The starting design is a 94-residue minibinder that lays two of its helices against the bacterial putative malonic semialdehyde reductase RutE.

Target sequence: MDDKDKVDIEAQETIRKVRDEISLLDAAGRQLIFTGARTFNGWLEEKVSNEQLREIYDLMKMCPTSGNCCPIRIKFLTTDEAKQKLEPILNEPNRAKTMLAPVIAIFGNDHKFFEHNDFFAPHRPGVIRNRMEENPDLVLPWANLNGTLQAAYFILAVRAVGLDAGPMQGLNKAKADEVFWSGTDIKTNFVCSIGRGDEDTVFKRLPRFEFNEVCEII

Starting binder sequence: ETIEEEIDRIAEESPGDEYEFRRRILRFLIKRRHELNKERVARILKRVRKRYGDAKYRILRSALAAVKAMTGNPFFNGDDDDDDDDDDDDSFDF

This is the structural model for those sequences.
């Protein structure tokens, strides 16, 4: 039996074991992640540990991306010095509330993600790299789509570890690139506050479309 | 107690502590948001700048802008379409 076949069989057996033990996320889990979760705009003083940040990343890294390209890059701002660099870059309505958060994540999209092709797709060396080099107009849509998928997964991961998220896009991205991503091919996507949300700062939930308004079964 | 008197109390009870002023002022403005309008916001900002200085003024201005934005998009703050005017334009749309 080839070592490749053995590794594939082990992955298949792992899936069978997981399915035998877990059929669906229960109602409490769905509330934690979705129906009972809110975007927070105010923060309590409870700290967030580096261990919690590593746990969030370890959950988020399971996000599916095109060709496993994984273009997200993250800086966690945990010190007052780092946060103060961000404050003037934020649009006015985002400054006071963001500075309350114990941690801020800055999400960037790596526009050279394809250079890691032999790492993320070792079974197809050079394939995605050559495609992007031959079709450079594909780089921006790929980086943005997959980086935003990963950032959305990150928000779910924050909730899954019992913390609250406050994502926001109101910032000067060009200045953020200059301050946080200088000398790289990484472009700012958006930022997310992380901490324990202040329940006194939530409003009534805004409406969502009904299924038949935006979905069609065909 | 008037919204102006409460803001004075918050500012005076948070001397030199920008974090505490941010936390308390944001909670307060959310609680009393229905009492805010363009004219009152302008008076409050002018009052705080004159009485307590530029640091608390900038914090209050940001908190008021946040309250304005929170009446809209709860996931992404969409206030970047009217914010080129910085620290001079305190317009509030209710």
């Amino acid at each position: 039996m080839d070592d490749k076949d053995k590794v594939d069989i082990e992955a298949q057996e792992t899936i069978r074991k997981v399915r035998d033990e877990i059929s669906l996320l229960d109602a409490a889990g769905r509330q934690l992640i979705f129906t009972g979760a809110r975007t927070f705009n105010g923060w309590l003083e409870e700290k967030v540990s580096n261990e919690q940040l590593r746990e969030i990343y370890d959950l988020m890294k399971m996000c599916p991306t095109s060709g496993n390209c994984c273009p997200i890059r993250i800086k966690f701002l945990t010190t007052d010095e780092a946060k103060q660099k961000l404050e003037p870059i934020l649009n006015e309505p985002n400054r006071a509330k963001t500075m309350l958060a114990p941690v801020i994540a800055i999400f960037g999209n790596d526009h050279k993600f394809f250079e890691h092709n032999d790492f993320f797709a070792p079974h197809r060396p050079g394939v995605i790299r050559n495609r992007m080099e031959e079709n450079p107009d594909l780089v921006l849509p790929w980086a943005n789509l997959n980086g935003t998928l990963q950032a959305a997964y990150f928000i779910l991961a924050v909730r899954a570890v019992g913390l609250d998220a406050g994502p926001m896009q109101g910032l000067n991205k060009a200045k953020a690139d200059e301050v946080f991503w200088s000398g790289t091919d990484i472009k700012t996507n958006f930022v997310c506050s992380i901490g324990r949300g202040d329940e006194d700062t939530v409003f009534k939930r805004l409406p969502r479309f009904e299924f038949n308004e935006v979905c069609e079964i065909i | 107690e008037t919204i102006e008197e409460e803001i004075d109390r918050i500012a005076e009870e948070s001397p030199g502590d920008e974090y505490e002023f941010r936390r308390r002022i944001l909670r307060f403005l959310i609680k009393r948001r229905h009492e805010l309008n363009k004219e009152r916001v302008a008076r409050i900002l002018k009052r705080v700048r004159k009485r307590y200085g530029d640091a608390k003024y900038r914090i209050l201005r940001s908190a008021l802008a946040a309250v304005k934005a929170m009446t809209g998009n709860p996931f992404f703050n969409g206030d970047d379409d009217d914010d080129d005017d910085d620290d001079d334009d305190d317009s509030f749309d209710f």

Every structure and binding effect described here is a computational prediction, not a measurement.

Binder helix 4 rests on the target helix that carries E92, P93 and A96. Binder R61 forms a salt bridge with E92, S62 hydrogen-bonds to the target backbone, and A65 and A66 lie against P93. From binder helix 2, Y19, R22 and L26 cover target A96, K97, M99 and L100, while R27 pairs with target D198. Binder I30, R33 and M70 gather around F203 in a target loop. The binder ends in an aspartate-rich tail.

## Design 1: R58H+D80E

Binder R58, in helix 4, only grazes target E92, and binder D80, in a loop, has no lasting contact. R58H+D80E is predicted to render the binder neither more nor less potent at binding the target. Binder D86 gains a hydrogen bond to target N91, while the S62 backbone loses one to E92. Both substituted positions appear peripheral, and the starting sequence remains the working design.

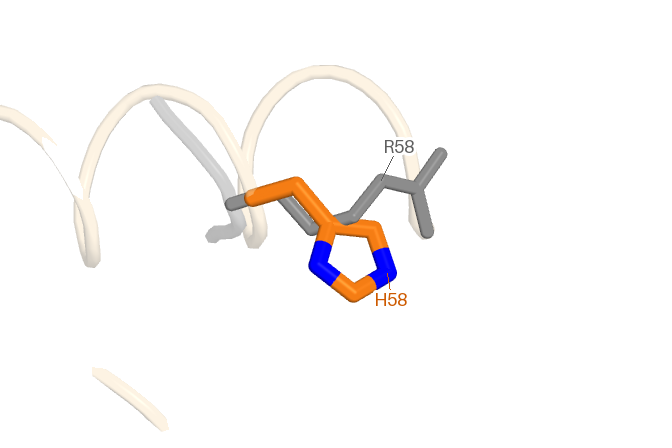
R58H, with the old side chain gray and the new one orange; target residues, blue in close-ups, are too distant to be drawn here. Only one of the repeated predictions is pictured each time, with dashes for its possible hydrogen bonds; the description keeps to bonds found in a majority of the models.

## Design 2: R23P+F75Q

Binder R23, in helix 2, brushes target W43 and L100, while loop residue F75 has no regular partner on the target. If the binder is edited by R23P+F75Q, it is expected to bind far less strongly. No reliable bound arrangement emerges, and the pair is discarded. Proline may disrupt the helix, since it lacks a backbone amide hydrogen, but F75Q could also contribute.

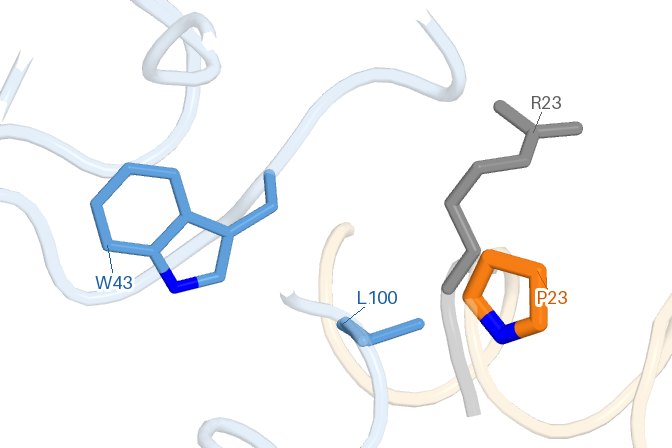
R23P laid onto the earlier design's pose, with target W43 and L100.

## Design 3: D80T

Binder D80, which has no stable hold on the target, now changes alone. Once D80T is introduced, the modelled interaction persists essentially unaltered. Threonine finds no partner either, although binder F92 now lies against target M168. The charge at position 80 seems dispensable, and the working design is unchanged.

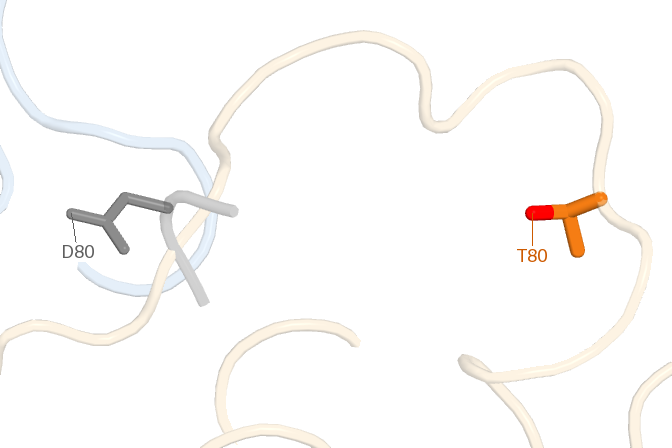
D80T, with the old binder laid onto the new pose and no target residue near enough to draw.

## Design 4: R61K+F76G

Binder R61 forms its salt bridge with target E92 near the like-charged target R95, while loop residue F76 makes no consistent contact. R61K+F76G leaves the binder's predicted potency about the same. Lysine still lies against E92, without the salt bridge or the close approach to R95, so a lost attraction and a relieved repulsion may offset each other. Neither substitution is kept.

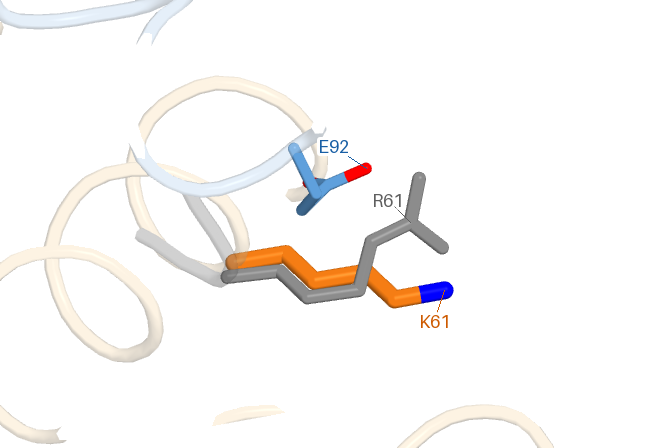
R61K beside target E92.

## Design 5: R22Q+A66V

Binder R22 pairs with target E87 and lies across A96, M99 and L100, while binder A66 touches P93. With R22Q+A66V, the binder is predicted to bind much less strongly. It cannot be placed on the target with confidence, so the pair is dropped. Valine branches at its beta carbon and may fit poorly in helix 4, but its effect cannot be separated from that of the glutamine.

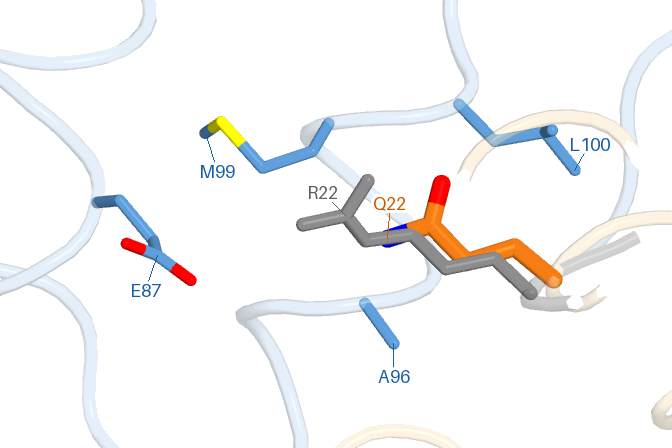
R22Q with target E87, A96, M99 and L100.

## Design 6: R33I+R61Y

Binder R33 rests on target F203, and binder R61 pairs with E92. Once R33I+R61Y is introduced, the computed interaction weakens sharply. No well-defined complex remains, and both arginines stay. Design 4 tolerates losing the E92 salt bridge, so a poorly fitting tyrosine ring or the loss of R33 against F203 is a likelier cause.

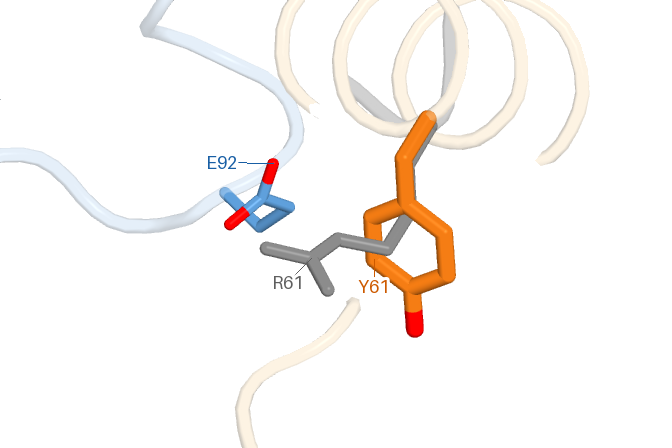
R61Y beside target E92.

## Design 7: R33E+A65V

Binder R33, the neighbor of target F203, changes along with A65, which touches target E92 and P93. R33E+A65V renders the binder less potent in the prediction. Its position on the target becomes uncertain, and the pair is set aside. Glutamate may suit an aromatic partner less well than arginine does, or the beta-branched valine may strain helix 4.

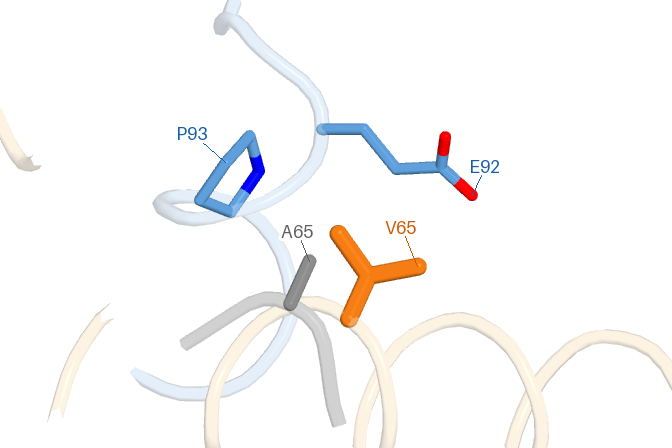
A65V with target E92 and P93.

## Design 8: I30V+A66I

Binder I30 sits against target T201 and F203, and binder A66 against P93. If the binder carries I30V+A66I, it is expected to bind less strongly. There is no dependable bound structure, and neither change is kept. Both beta-branched residues tried at position 66 accompany a loss, which suggests a shape mismatch, although shortening I30 could also loosen the packing around F203.

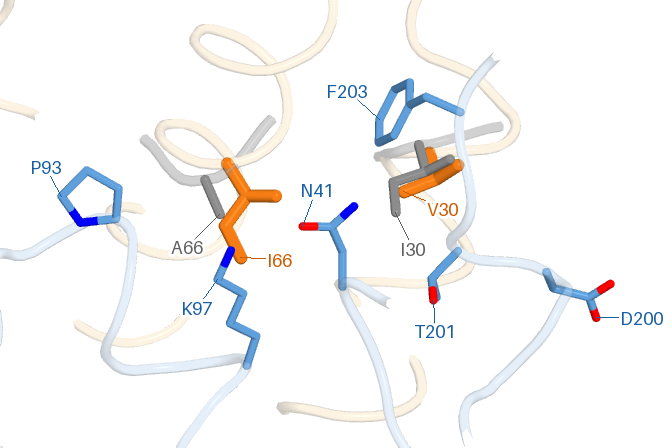
I30V+A66I with target N41, P93, K97, D200, T201 and F203.

## Design 9: A63H+A69L

In binder helix 4, A63 scarcely reaches target A96, and A69 has no lasting contact. Once A63H+A69L is introduced, the predicted interaction strengthens. H63 lies against target A96 and K97, and L69 reaches P93. Elsewhere, binder L26 gains contact with T201, and R22 loses its salt bridge to E87. The larger side chains probably fill space that the alanines leave open, though neither can be credited alone. This becomes the working design.

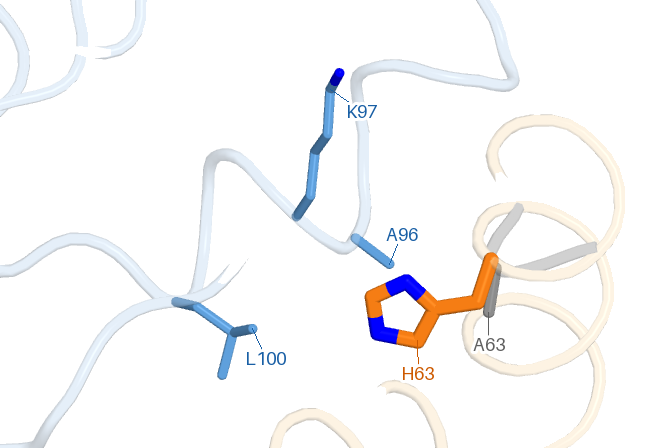
A63H with target A96, K97 and L100.

## Design 10: L69N+F94M

Binder L69 now touches target P93, while F94, the last residue of the tail, has no settled contact. L69N+F94M renders the binder about as potent as before in the model. N69 only skims P93, whereas M94 meets target L206 and makes a backbone hydrogen bond to R38. A gain at the tail may balance a loss at the helix, or both may matter little. The working design keeps L69 and F94.

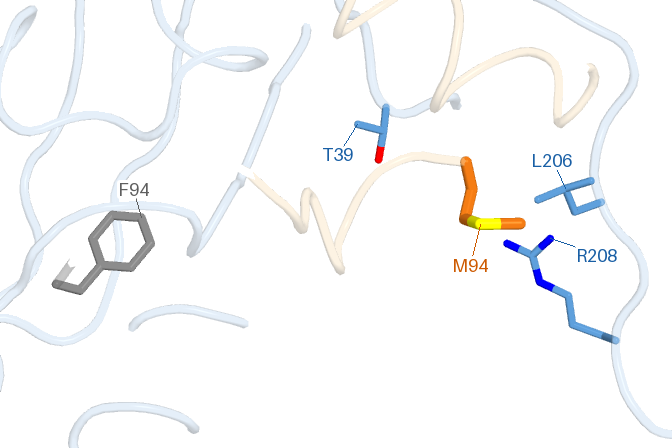
F94M, with the old binder laid onto the new pose, beside target T39, L206 and R208.

## Design 11: A66F+D89S

Binder A66 touches only target P93, and tail residue D89 has no regular partner. If the working design is edited by A66F+D89S, it is predicted to bind more strongly. F66 spans target N41, P93, K97 and F203, while S89 remains unengaged. Binder M70 gives up its contact with N41, and T71 its contact with F203.

The ring is the likelier source of the gain, since it bridges the target helix and two loops, although it is not tested alone. Size by itself is therefore a poor explanation for the valine and isoleucine results, which may reflect their branching or the other differences in those designs. Both substitutions are carried forward.

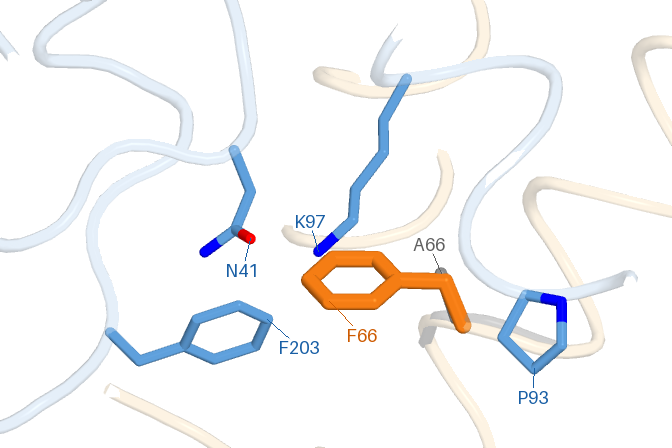
A66F with target N41, P93, K97 and F203.

## Design 12: R22S

Binder R22 still lies across target A96, M99 and L100, but no longer pairs with E87. Once R22S is introduced, the modelled interaction strengthens. Serine touches only L100, and the new contacts arise elsewhere. Binder Y19 leaves target E45 and hydrogen-bonds to target D80. In the tail, S91 hydrogen-bonds to target K97 and D93 forms a salt bridge with target R208, while F94 loses a backbone hydrogen bond to T39.

This single substitution accounts for the gain, perhaps because removing a long, unpaired arginine lets the binder settle differently. It joins the working design.

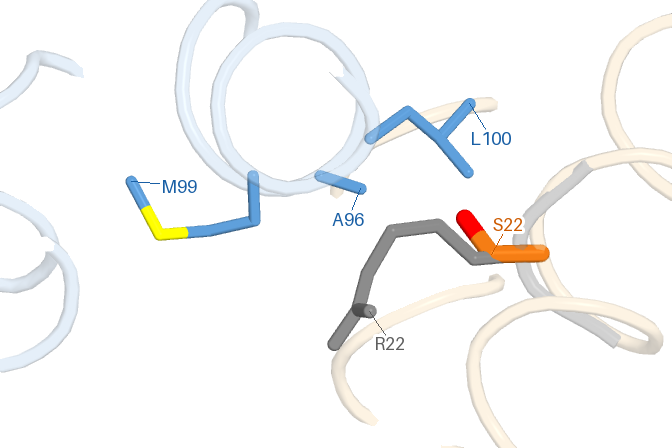
R22S with target A96, M99 and L100.

## Design 13: D86N+F94D

Binder D86 has no consistent contact, but F94 now rests on target L206 and hydrogen-bonds through its backbone to R208. D86N+F94D is predicted to render the binder far less potent. No convincing bound arrangement is found, and the pair is rejected. A plausible cause is the exchange of a hydrophobic ring for a carboxylate beside the target leucine.

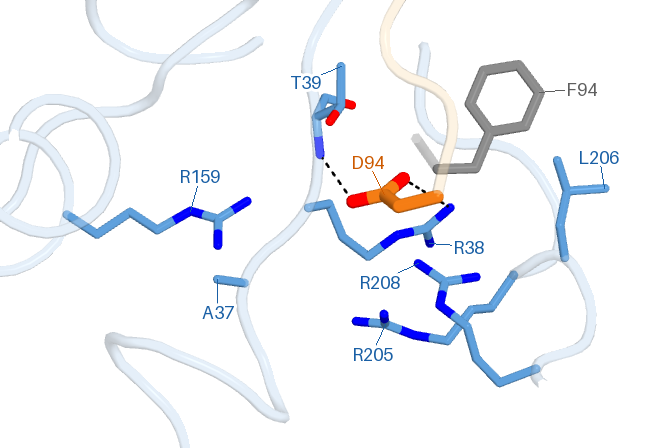
F94D with target A37, R38, T39, R159, R205, L206 and R208.

## Design 14: A65L+D86N

Binder A65 touches target P93, and D86 has no fixed partner. If the binder receives A65L+D86N, it is expected to bind about as strongly. L65 reaches both E92 and P93. Binder Y19 trades target D80 for E45 and L100, and binder R23 loses its salt bridge with E45. Position 65 seems to have room for leucine, with gains and losses roughly cancelling. The working design stands.

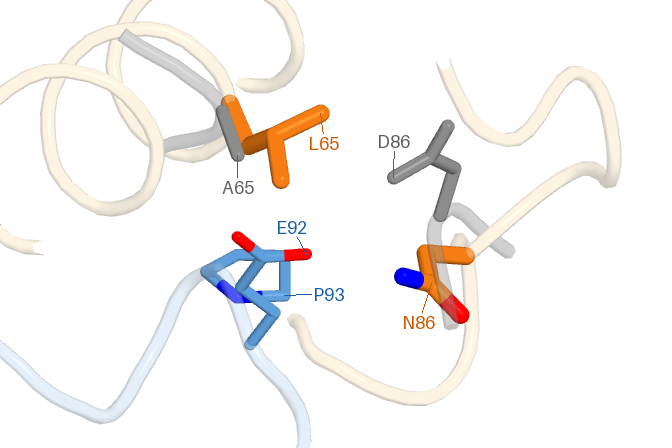
A65L+D86N with target E92 and P93.

## Design 15: D90G+F94D

Binder D90 shares a backbone-to-backbone hydrogen bond with target Q169 and lies against G170, while F94 engages target L206 and R208. Once D90G+F94D is introduced, the computed interaction weakens greatly. The binder has no reliable placement, and the pair is dropped. Glycine may make the tail too flexible. However, both designs containing F94D fare badly, while D86N is tolerated in design 14, so aspartate at position 94 is the main suspect.

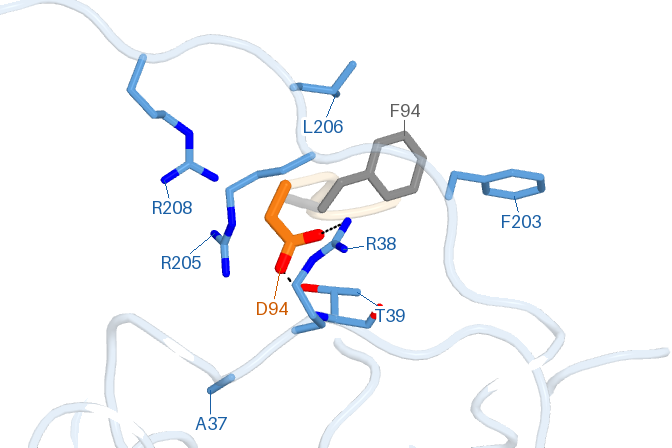
F94D with target A37, R38, T39, F203, R205, L206 and R208.

## The final design

The best design is design 12, which carries R22S+A63H+A66F+A69L+D89S and is predicted to bind far more strongly than the starting design.

Final binder sequence: ETIEEEIDRIAEESPGDEYEFSRRILRFLIKRRHELNKERVARILKRVRKRYGDAKYRILRSHLAFVKLMTGNPFFNGDDDDDDDDDDSDSFDF

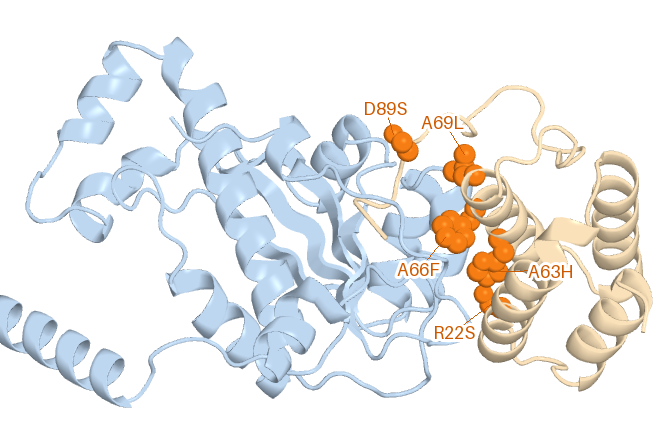
The final complex, with the target pale blue, the binder pale orange and the side chains that differ from the start as orange spheres.

The predictions favor a helix 4 that covers target P93, A96 and K97 closely. An aromatic ring at binder position 66 also reaches N41 and F203, with H63 and L69 alongside, while S62 hydrogen-bonds to the target backbone and position 61 offers arginine or lysine to E92. On helix 2, they favor a small serine at position 22, with R23 and R27 paired to target E45 and D198, and I30 and R33 retained against F203.

In the favored model the tail extends the interface. Binder F92 lies on target P167, M168, Q169 and F190, binder D90, S91 and D93 supply polar contacts, and a hydrophobic residue at position 94 meets target L206.

The predictions argue most clearly against aspartate at binder position 94. Proline in helix 2, beta-branched residues at 65 or 66, tyrosine at 61 and replacement of R33 also warrant caution, although each is seen only together with a second substitution.